A binder for this site on the Enterobacterales phage tail assembly protein must cover exposed methionine, proline and leucine side chains that lie among arginines, lysines and glutamates. The chemical problem is to shield the greasy groups from water without leaving nearby charges buried and unpaired.

Target sequence: MQDIYELPEEETIPLSHPISMGKEHREYDEITLREPSLDEVDNFYKERGKEDSLLSGMGLLISLVSGVPRPAVRKLKFRDYKRCEVWLTRFLTWVPPEKGEESGDASEPT

Starting minibinder, 63 residues: MTEKEKEEIKEKYGEDVLQVVIDAIRSEGEQEFENYVPELKPEDREKYREIVRRGIAEARAAQ

Structure prediction before any mutation:
């Protein structure tokens, strides 16, 4: 499996504090995120464009790619949220290497 | 989603599960809701899928 030019397909993020939907619901002490699909990214941007909350779009995306229900996602400590946000944002801003050039080589196109 | 459906979900599953349904409808998150379906009792799964689908369709038609 070649992953020199690709991001990991998934990442398990241990939480500093467990979350849940409430007292009688299962607890999550980690969140496993996977690469979002195009439709899921589209839903993220649609939700972010609403005037609900600056964070509501990313909360939706975390829920979509982890299976953790959104009410539980809203209970993430912000440090745990930021780890999820940073990981997912890498896909949103990732640019594949140009035209087969080696990413580990110091050659620079100008 | 009707007010009767909201009360039935709230009584059977509580406010947090009702919020899952509301979130899914508001965000057109049918896949988000499918991730949650295994937590539901088997007899409710298709019924709540239909509530979400109908809610999304109604929201789209109102735009």
């Amino acid at each position: 499996m070649q992953d020199i030019y690709e991001l990991p397909e998934e990442e398990t993020i241990p939480l500093s504090h467990p979350i849940s939907m409430g007292k009688e619901h299962r607890e999550y002490d980690e969140i496993t995120l996977r690469e979002p699909s195009l439709d899921e990214v589209d839903n993220f941007y649609k939700e972010r464009g609403k005037e609900d909350s600056l964070l509501s779009g990313m909360g939706l995306l975390i829920s979509l790619v982890s299976g953790v229900p959104r009410p539980a996602v809203r209970k993430l400590k912000f440090r745990d949220y930021k780890r999820c946000e940073v990981w997912l944002t890498r896909f949103l801003t990732w640019v594949p290497p140009e035209k087969g050039e080696e990413s580990g080589d110091a050659s620079e196109p100008t | 989603m009707t007010e009767k459906e909201k009360e039935e979900i709230k009584e059977k599953y509580g406010e947090d599960v009702l919020q899952v349904v509301i979130d899914a409808i508001r965000s057109e998150g049918e896949q988000e809701f499918e991730n949650y379906v295994p937590e539901l009792k088997p007899e409710d799964r298709e019924k709540y899928r239909e509530i979400v689908r109908r809610g999304i369709a109604e929201a789209r038609a109102a735009q």

Every structure and binding effect here is a computed prediction, not an experimental result. Each variant is made from and compared with the parent sequence, the best design so far. Swaps are always in the binder.

## Variant 1

What does D16->M/N35->L do, given that D16 in helix 2 rests against target M21 and N35 in helix 3 hydrogen-bonds to the target's L64 backbone?

It is predicted to weaken binding greatly and is dropped. No reliable pose emerges. Leucine's side chain cannot make that hydrogen bond, but either swap could be responsible.

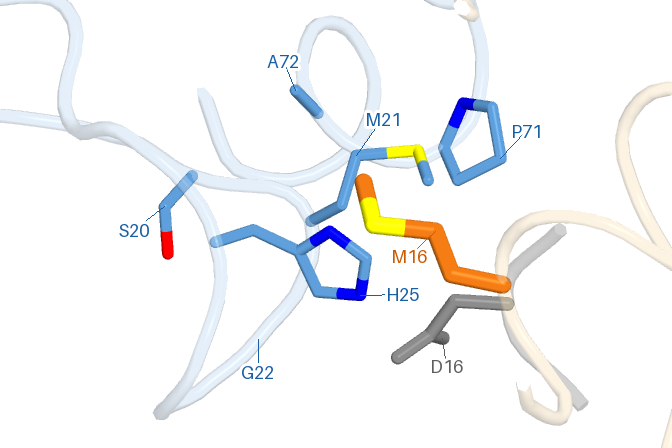
D16->M is overlaid on the parent pose near target M21 and P71, with the old side chain gray, the new one orange and target residues blue. Only one of the repeated predictions is pictured each time, with dashes for its possible hydrogen bonds; some don't hold up in repeat predictions, and the text doesn't count them.

## Variant 2

D16 touches target M21, while binder R26 in helix 2 pairs with target E47 and D52, makes a backbone hydrogen bond with K50, and lies near R70 and R74. How does D16->N/R26->L fare?

It scores below the parent sequence, and its placement is uncertain. Losing salt bridges may outweigh any relief of repulsion between arginines, though D16's charge disappears too.

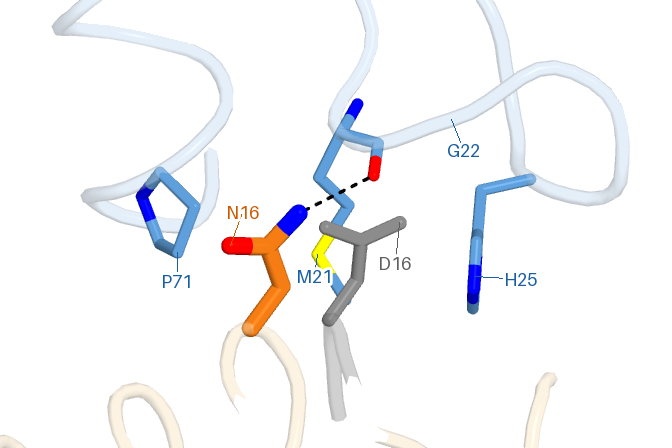
D16->N is shown near target M21, H25 and P71.

## Variant 3

E32 in helix 3 lies against target L60 and L64 and pairs with R70, while binder N35 bonds to the L64 backbone. What follows from E32->G/N35->H?

The variant is less likely to bind, by the model, and has no dependable pose. Glycine removes the charge and may loosen the helix; histidine's share is unknown.

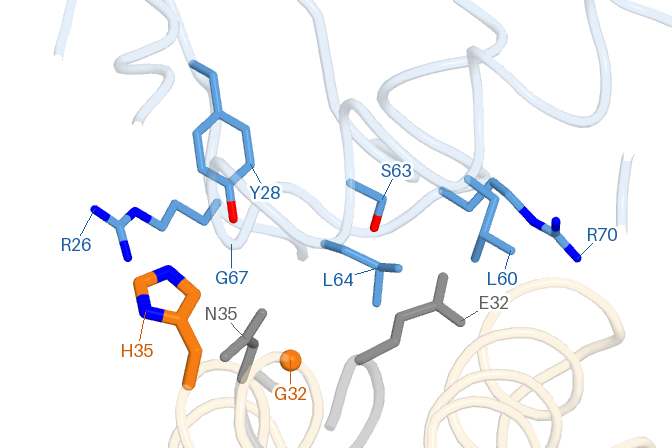
E32->G/N35->H appears with target L60, L64 and R70.

## Variant 4

Y36 in helix 3 sits against target M21 and P69, and A59 in helix 4 has no lasting contact. What does Y36->F/A59->R change?

It is predicted to strengthen binding and becomes the parent sequence. F36 keeps both partners, and R59 approaches the like-charged target K50. Binder D16 gains target P71, while N35 loses its hydrogen bond. The nonpolar patch may prefer a ring without a hydroxyl, but neither swap is tested alone.

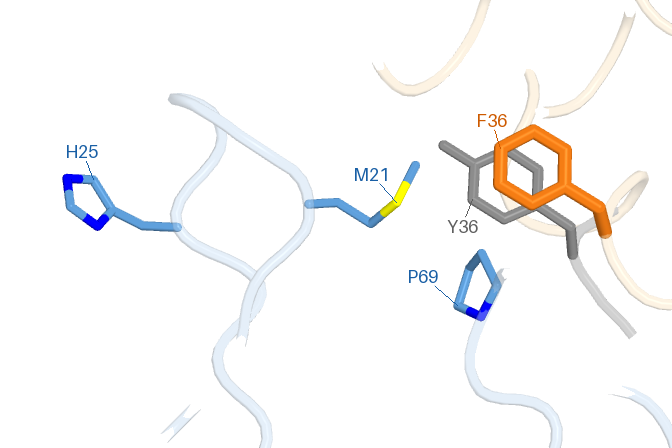
Y36->F is shown beside target M21, H25 and P69.

## Variant 5

Loop residue E28 has no stable partner, and F36 covers target M21 and P69. How does E28->D/F36->M compare?

It scores far below the parent sequence, with no trustworthy placement. Flexible methionine may replace the flat ring poorly, or aspartate may alter the loop.

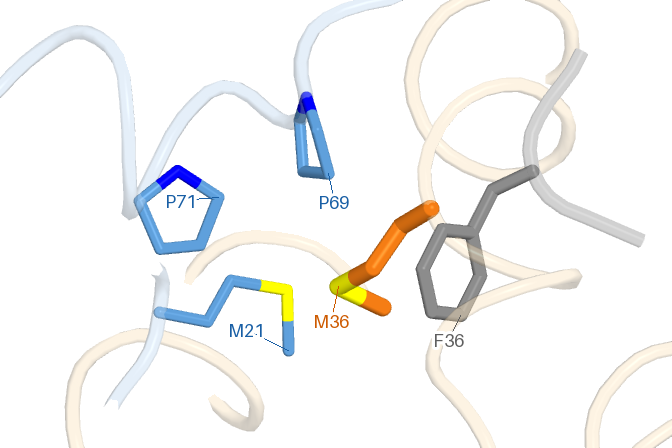
F36->M is drawn with target M21, P69 and P71.

## Variant 6

Neither E28 in the loop nor E50 in helix 4 consistently touches the target. What comes of E28->G/E50->A?

The result is expected to be a stronger binder, and both swaps are kept. G28 grazes target L60, L64 and R70, A50 stays clear, and binder Q31 now meets L64. A smaller, uncharged loop residue may allow a closer approach, although A50 could also contribute.

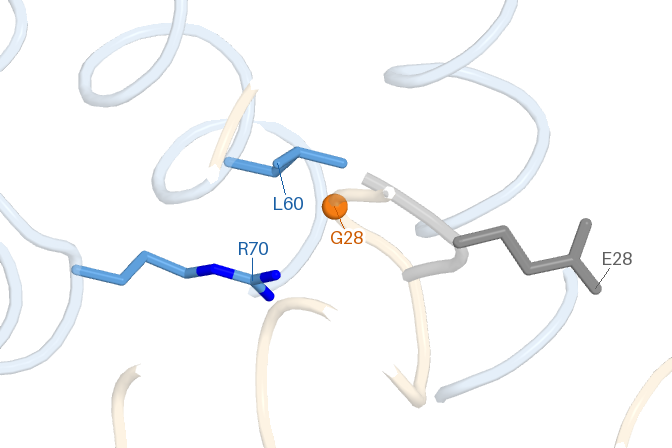
E28->G appears near target L60 and R70, with the old binder overlaid on the new pose.

## Variant 7

D23 in helix 2 lies against target R70, shares a backbone hydrogen bond with it and pairs with R74. Binder F36 covers target M21 and P69. What does D23->N/F36->V do?

Predicted binding weakens sharply. The binder shifts: N23 only brushes R70, V36 retains just P69, and D16 loses target M21 and K75. Removing both a charge and a ring probably loosens two anchors.

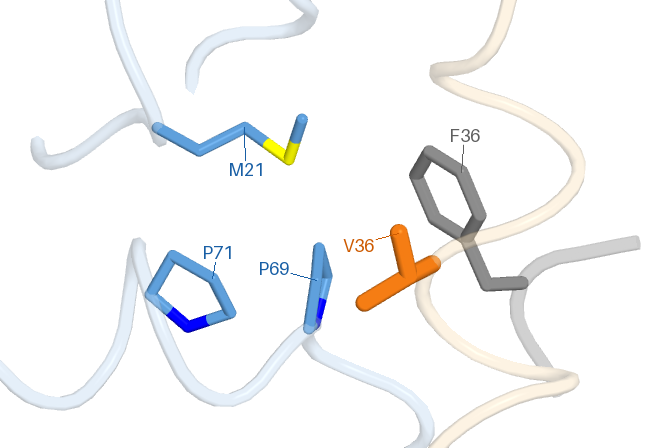
F36->V is shown with target M21, P69 and P71.

## Variant 8

In helix 2, Q19 touches target P71, and V21 has no regular contact. How does Q19->E/V21->Y fare?

It scores below the parent sequence. E19 keeps P71 and adds a salt bridge to target R74, while Y21 finds no partner. Binder D16 loses P71, and E32 loses a hydrogen bond to target S63. These losses may outweigh the new ion pair.

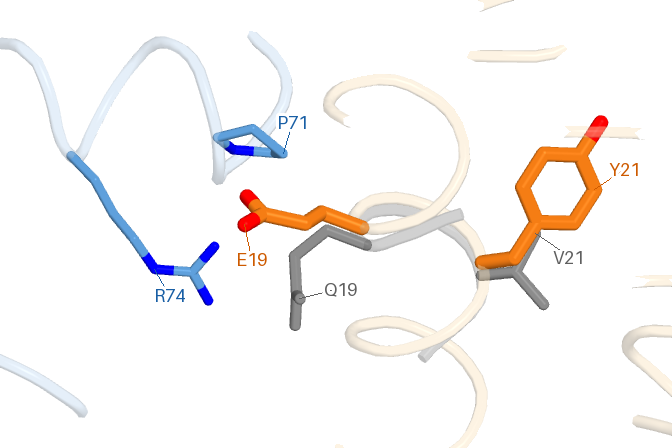
Q19->E/V21->Y appears with target P71 and R74.

## Variant 9

E39 in helix 3 only skims the target's H25, R26 and Y28. What happens with E39->S?

The variant is much less likely to bind, by the model. S39 settles against H25, and binder Q31 loses target L64. These contacts hardly explain so large an effect; longer-range attraction to positive target residues may matter.

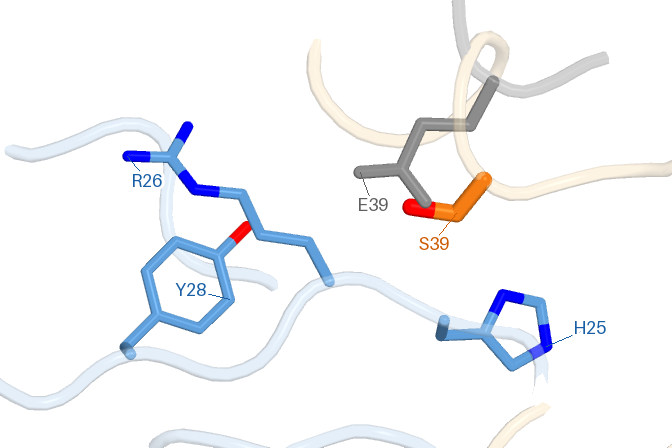
E39->S is drawn beside target H25, R26 and Y28.

## Variant 10

Q19 rests on target P71, and D23 engages target R70 and R74. What is the effect of Q19->W/D23->Y?

A far weaker binder is expected, and no pose is well supported. The bulky rings may crowd this face, and tyrosine cannot replace the salt bridge.

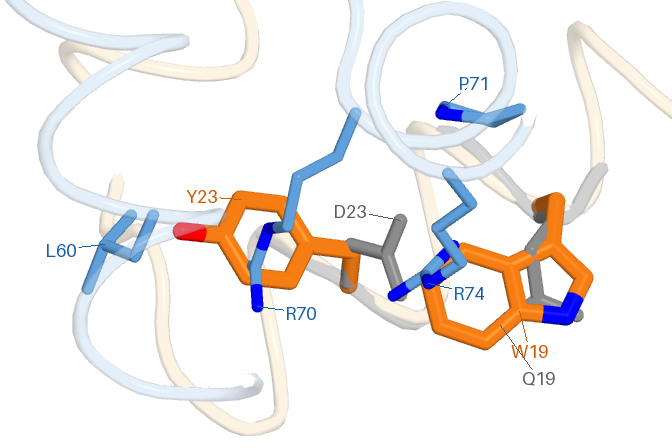
Q19->W/D23->Y is overlaid on the parent pose near target R70, P71 and R74.

## Variant 11

G28 lightly contacts target L60, L64 and R70. How does G28->M compare?

It is predicted to weaken binding. M28 reaches target L64 and G67, but the binder moves: D16 loses target M21 and K75, and D23 loses its backbone bond with R70. Making room for methionine seems to displace helix 2.

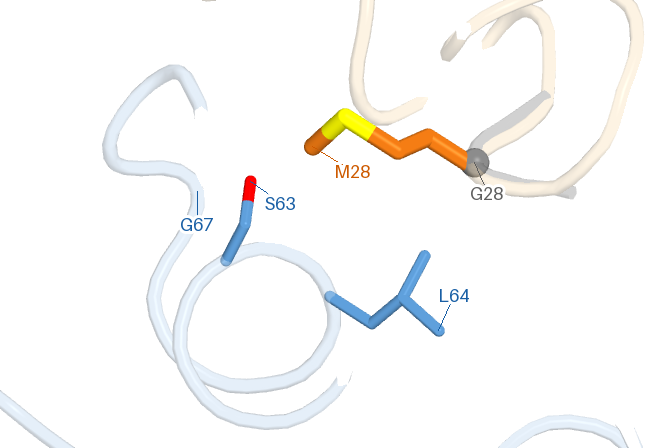
G28->M appears near target S63, L64 and G67, with the old binder overlaid on the new pose.

## Variant 12

Q19 meets target P71, and E39 grazes target H25, R26 and Y28. What follows from Q19->D/E39->R?

The variant scores far below the parent sequence and cannot be placed reliably. Arginine may repel target R26, and the shorter aspartate may cover P71 poorly.

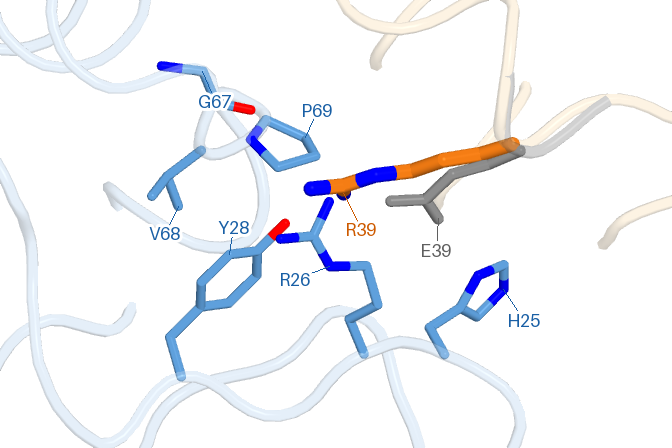
E39->R is overlaid on the parent pose near target H25, R26 and Y28.

## Variant 13

D23 holds target R70 and R74, while E32 pairs with target R70, bonds to S63 and touches L64. What does D23->G/E32->H do?

Binding becomes much less likely, by the model, which finds no convincing pose. Both arginines lose acidic partners, a plausible cause, and glycine may also destabilize helix 2.

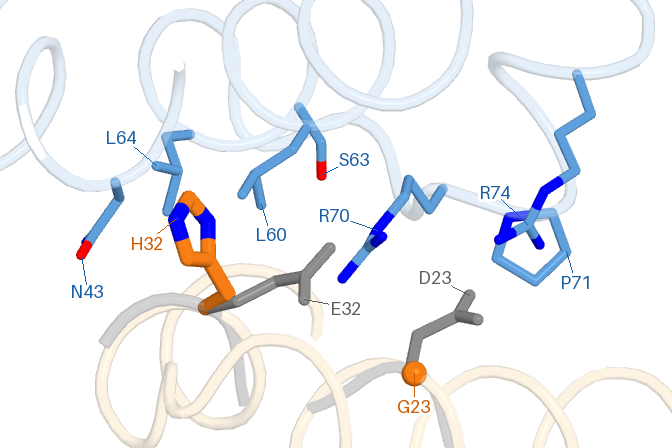
D23->G/E32->H is overlaid on the parent pose near target S63, L64, R70 and R74.

## Variant 14

D16 touches target M21 and P71 and pairs with K75. Binder Q31 in helix 3 hydrogen-bonds to target E40 and contacts L64. How does D16->F/Q31->H fare?

It is expected to be a much weaker binder, with its position unresolved. Phenylalanine forfeits the salt bridge, and histidine may not reproduce glutamine's hydrogen bond.

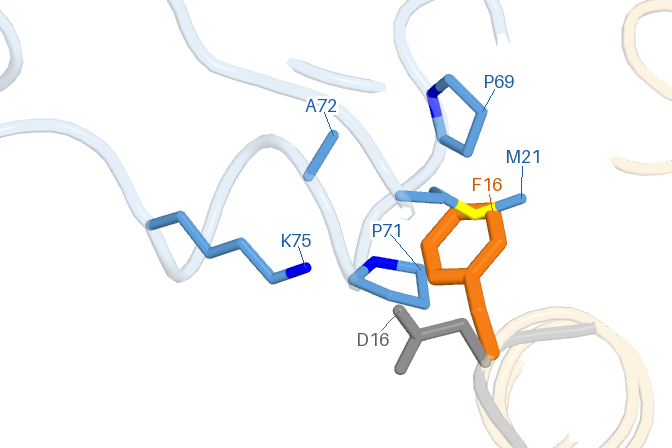
D16->F is overlaid on the parent pose near target M21, P71 and K75.

## Variant 15

With D23 bonded to target R70 and R74, what does D23->Y do alone?

It is predicted to weaken binding greatly, leaving no credible pose. This swap could therefore account for variant 10 without the tryptophan. A small acid apparently suits the two arginines better than a neutral ring.

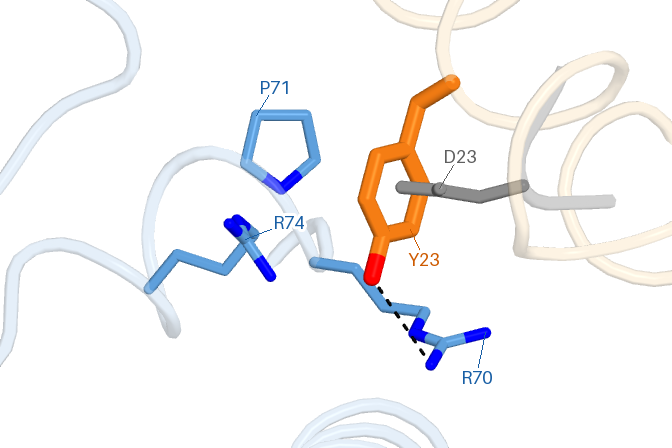
D23->Y is shown with target R70, P71 and R74.

## Variant 16

D16 contacts target M21, P71 and K75, and N35 now rests on target G67. What comes of D16->E/N35->L?

It scores far below the parent sequence. E16 keeps M21 and the K75 salt bridge but loses P71, and L35 makes only glancing contacts. Binder Q31 and E32 lose target L64 and S63, respectively. Either swap may disturb the fit, even with charge conserved.

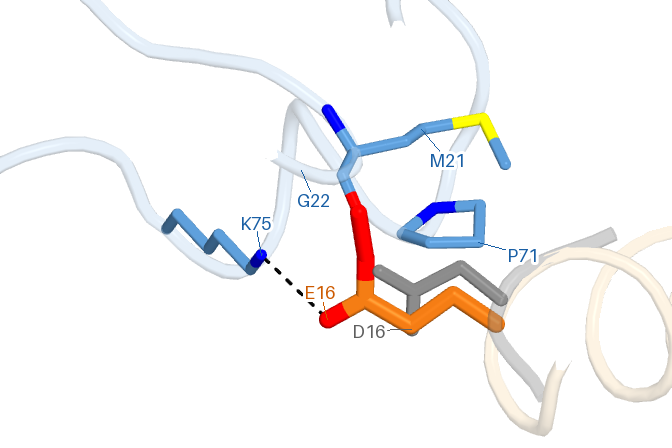
D16->E is drawn beside target M21, P71 and K75.

## Variant 17

Loop residue G29 has no persistent target contact. What happens with G29->V?

It is predicted to strengthen binding and is kept. V29 nestles against target N43 and L64. Binder E32 gains target L60 and N35 regains its L64 backbone bond, although binder S27 loses hydrogen bonds to target E47 and R70, and E32 to target S63. Added nonpolar burial probably outweighs these losses.

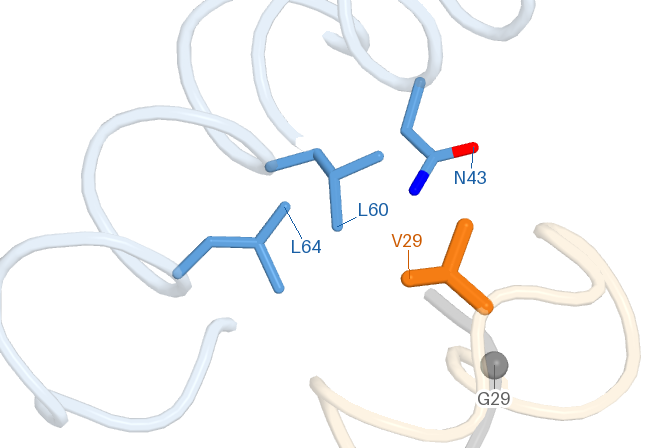
G29->V is shown with target N43, L60 and L64.

## What this target wants

The best design carries E28->G/G29->V/Y36->F/E50->A/A59->R. It scores far above the start, and its interface is confidently predicted.

Final sequence: MTEKEKEEIKEKYGEDVLQVVIDAIRSGVEQEFENFVPELKPEDREKYRAIVRRGIAERRAAQ

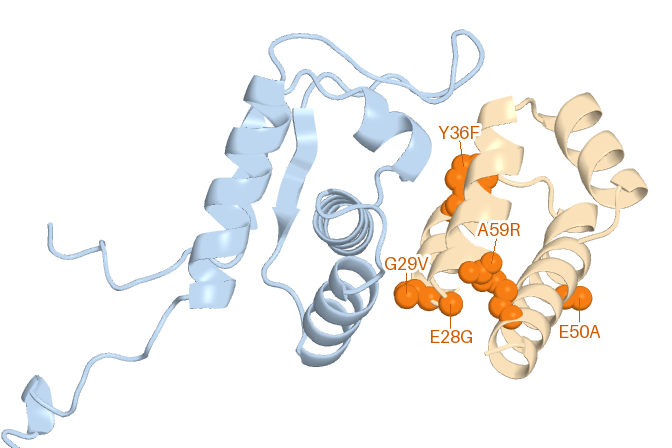
The final complex shows the target in pale blue and the binder in pale orange, with side chains that differ from the start as orange spheres.

The predictions favor acids facing the target's positive charges: binder D23 at R74, E32 at R70 and D16 at K75. The evidence is clearest for D23, which is also swapped alone. They favor nonpolar cover as well, with binder V20 and F36 over target M21 and the nearby prolines, and binder V29 against target L64. Around these, binder Q19 rests on target P71, while binder R26, Q31 and N35 supply hydrogen bonds. Glycine is preferred to methionine at binder position 28, and glutamate to serine at 39.

The predictions disfavor removing those acids or adding bulk at binder positions 23 and 28. A new contact may not help if it costs the binder its fit elsewhere.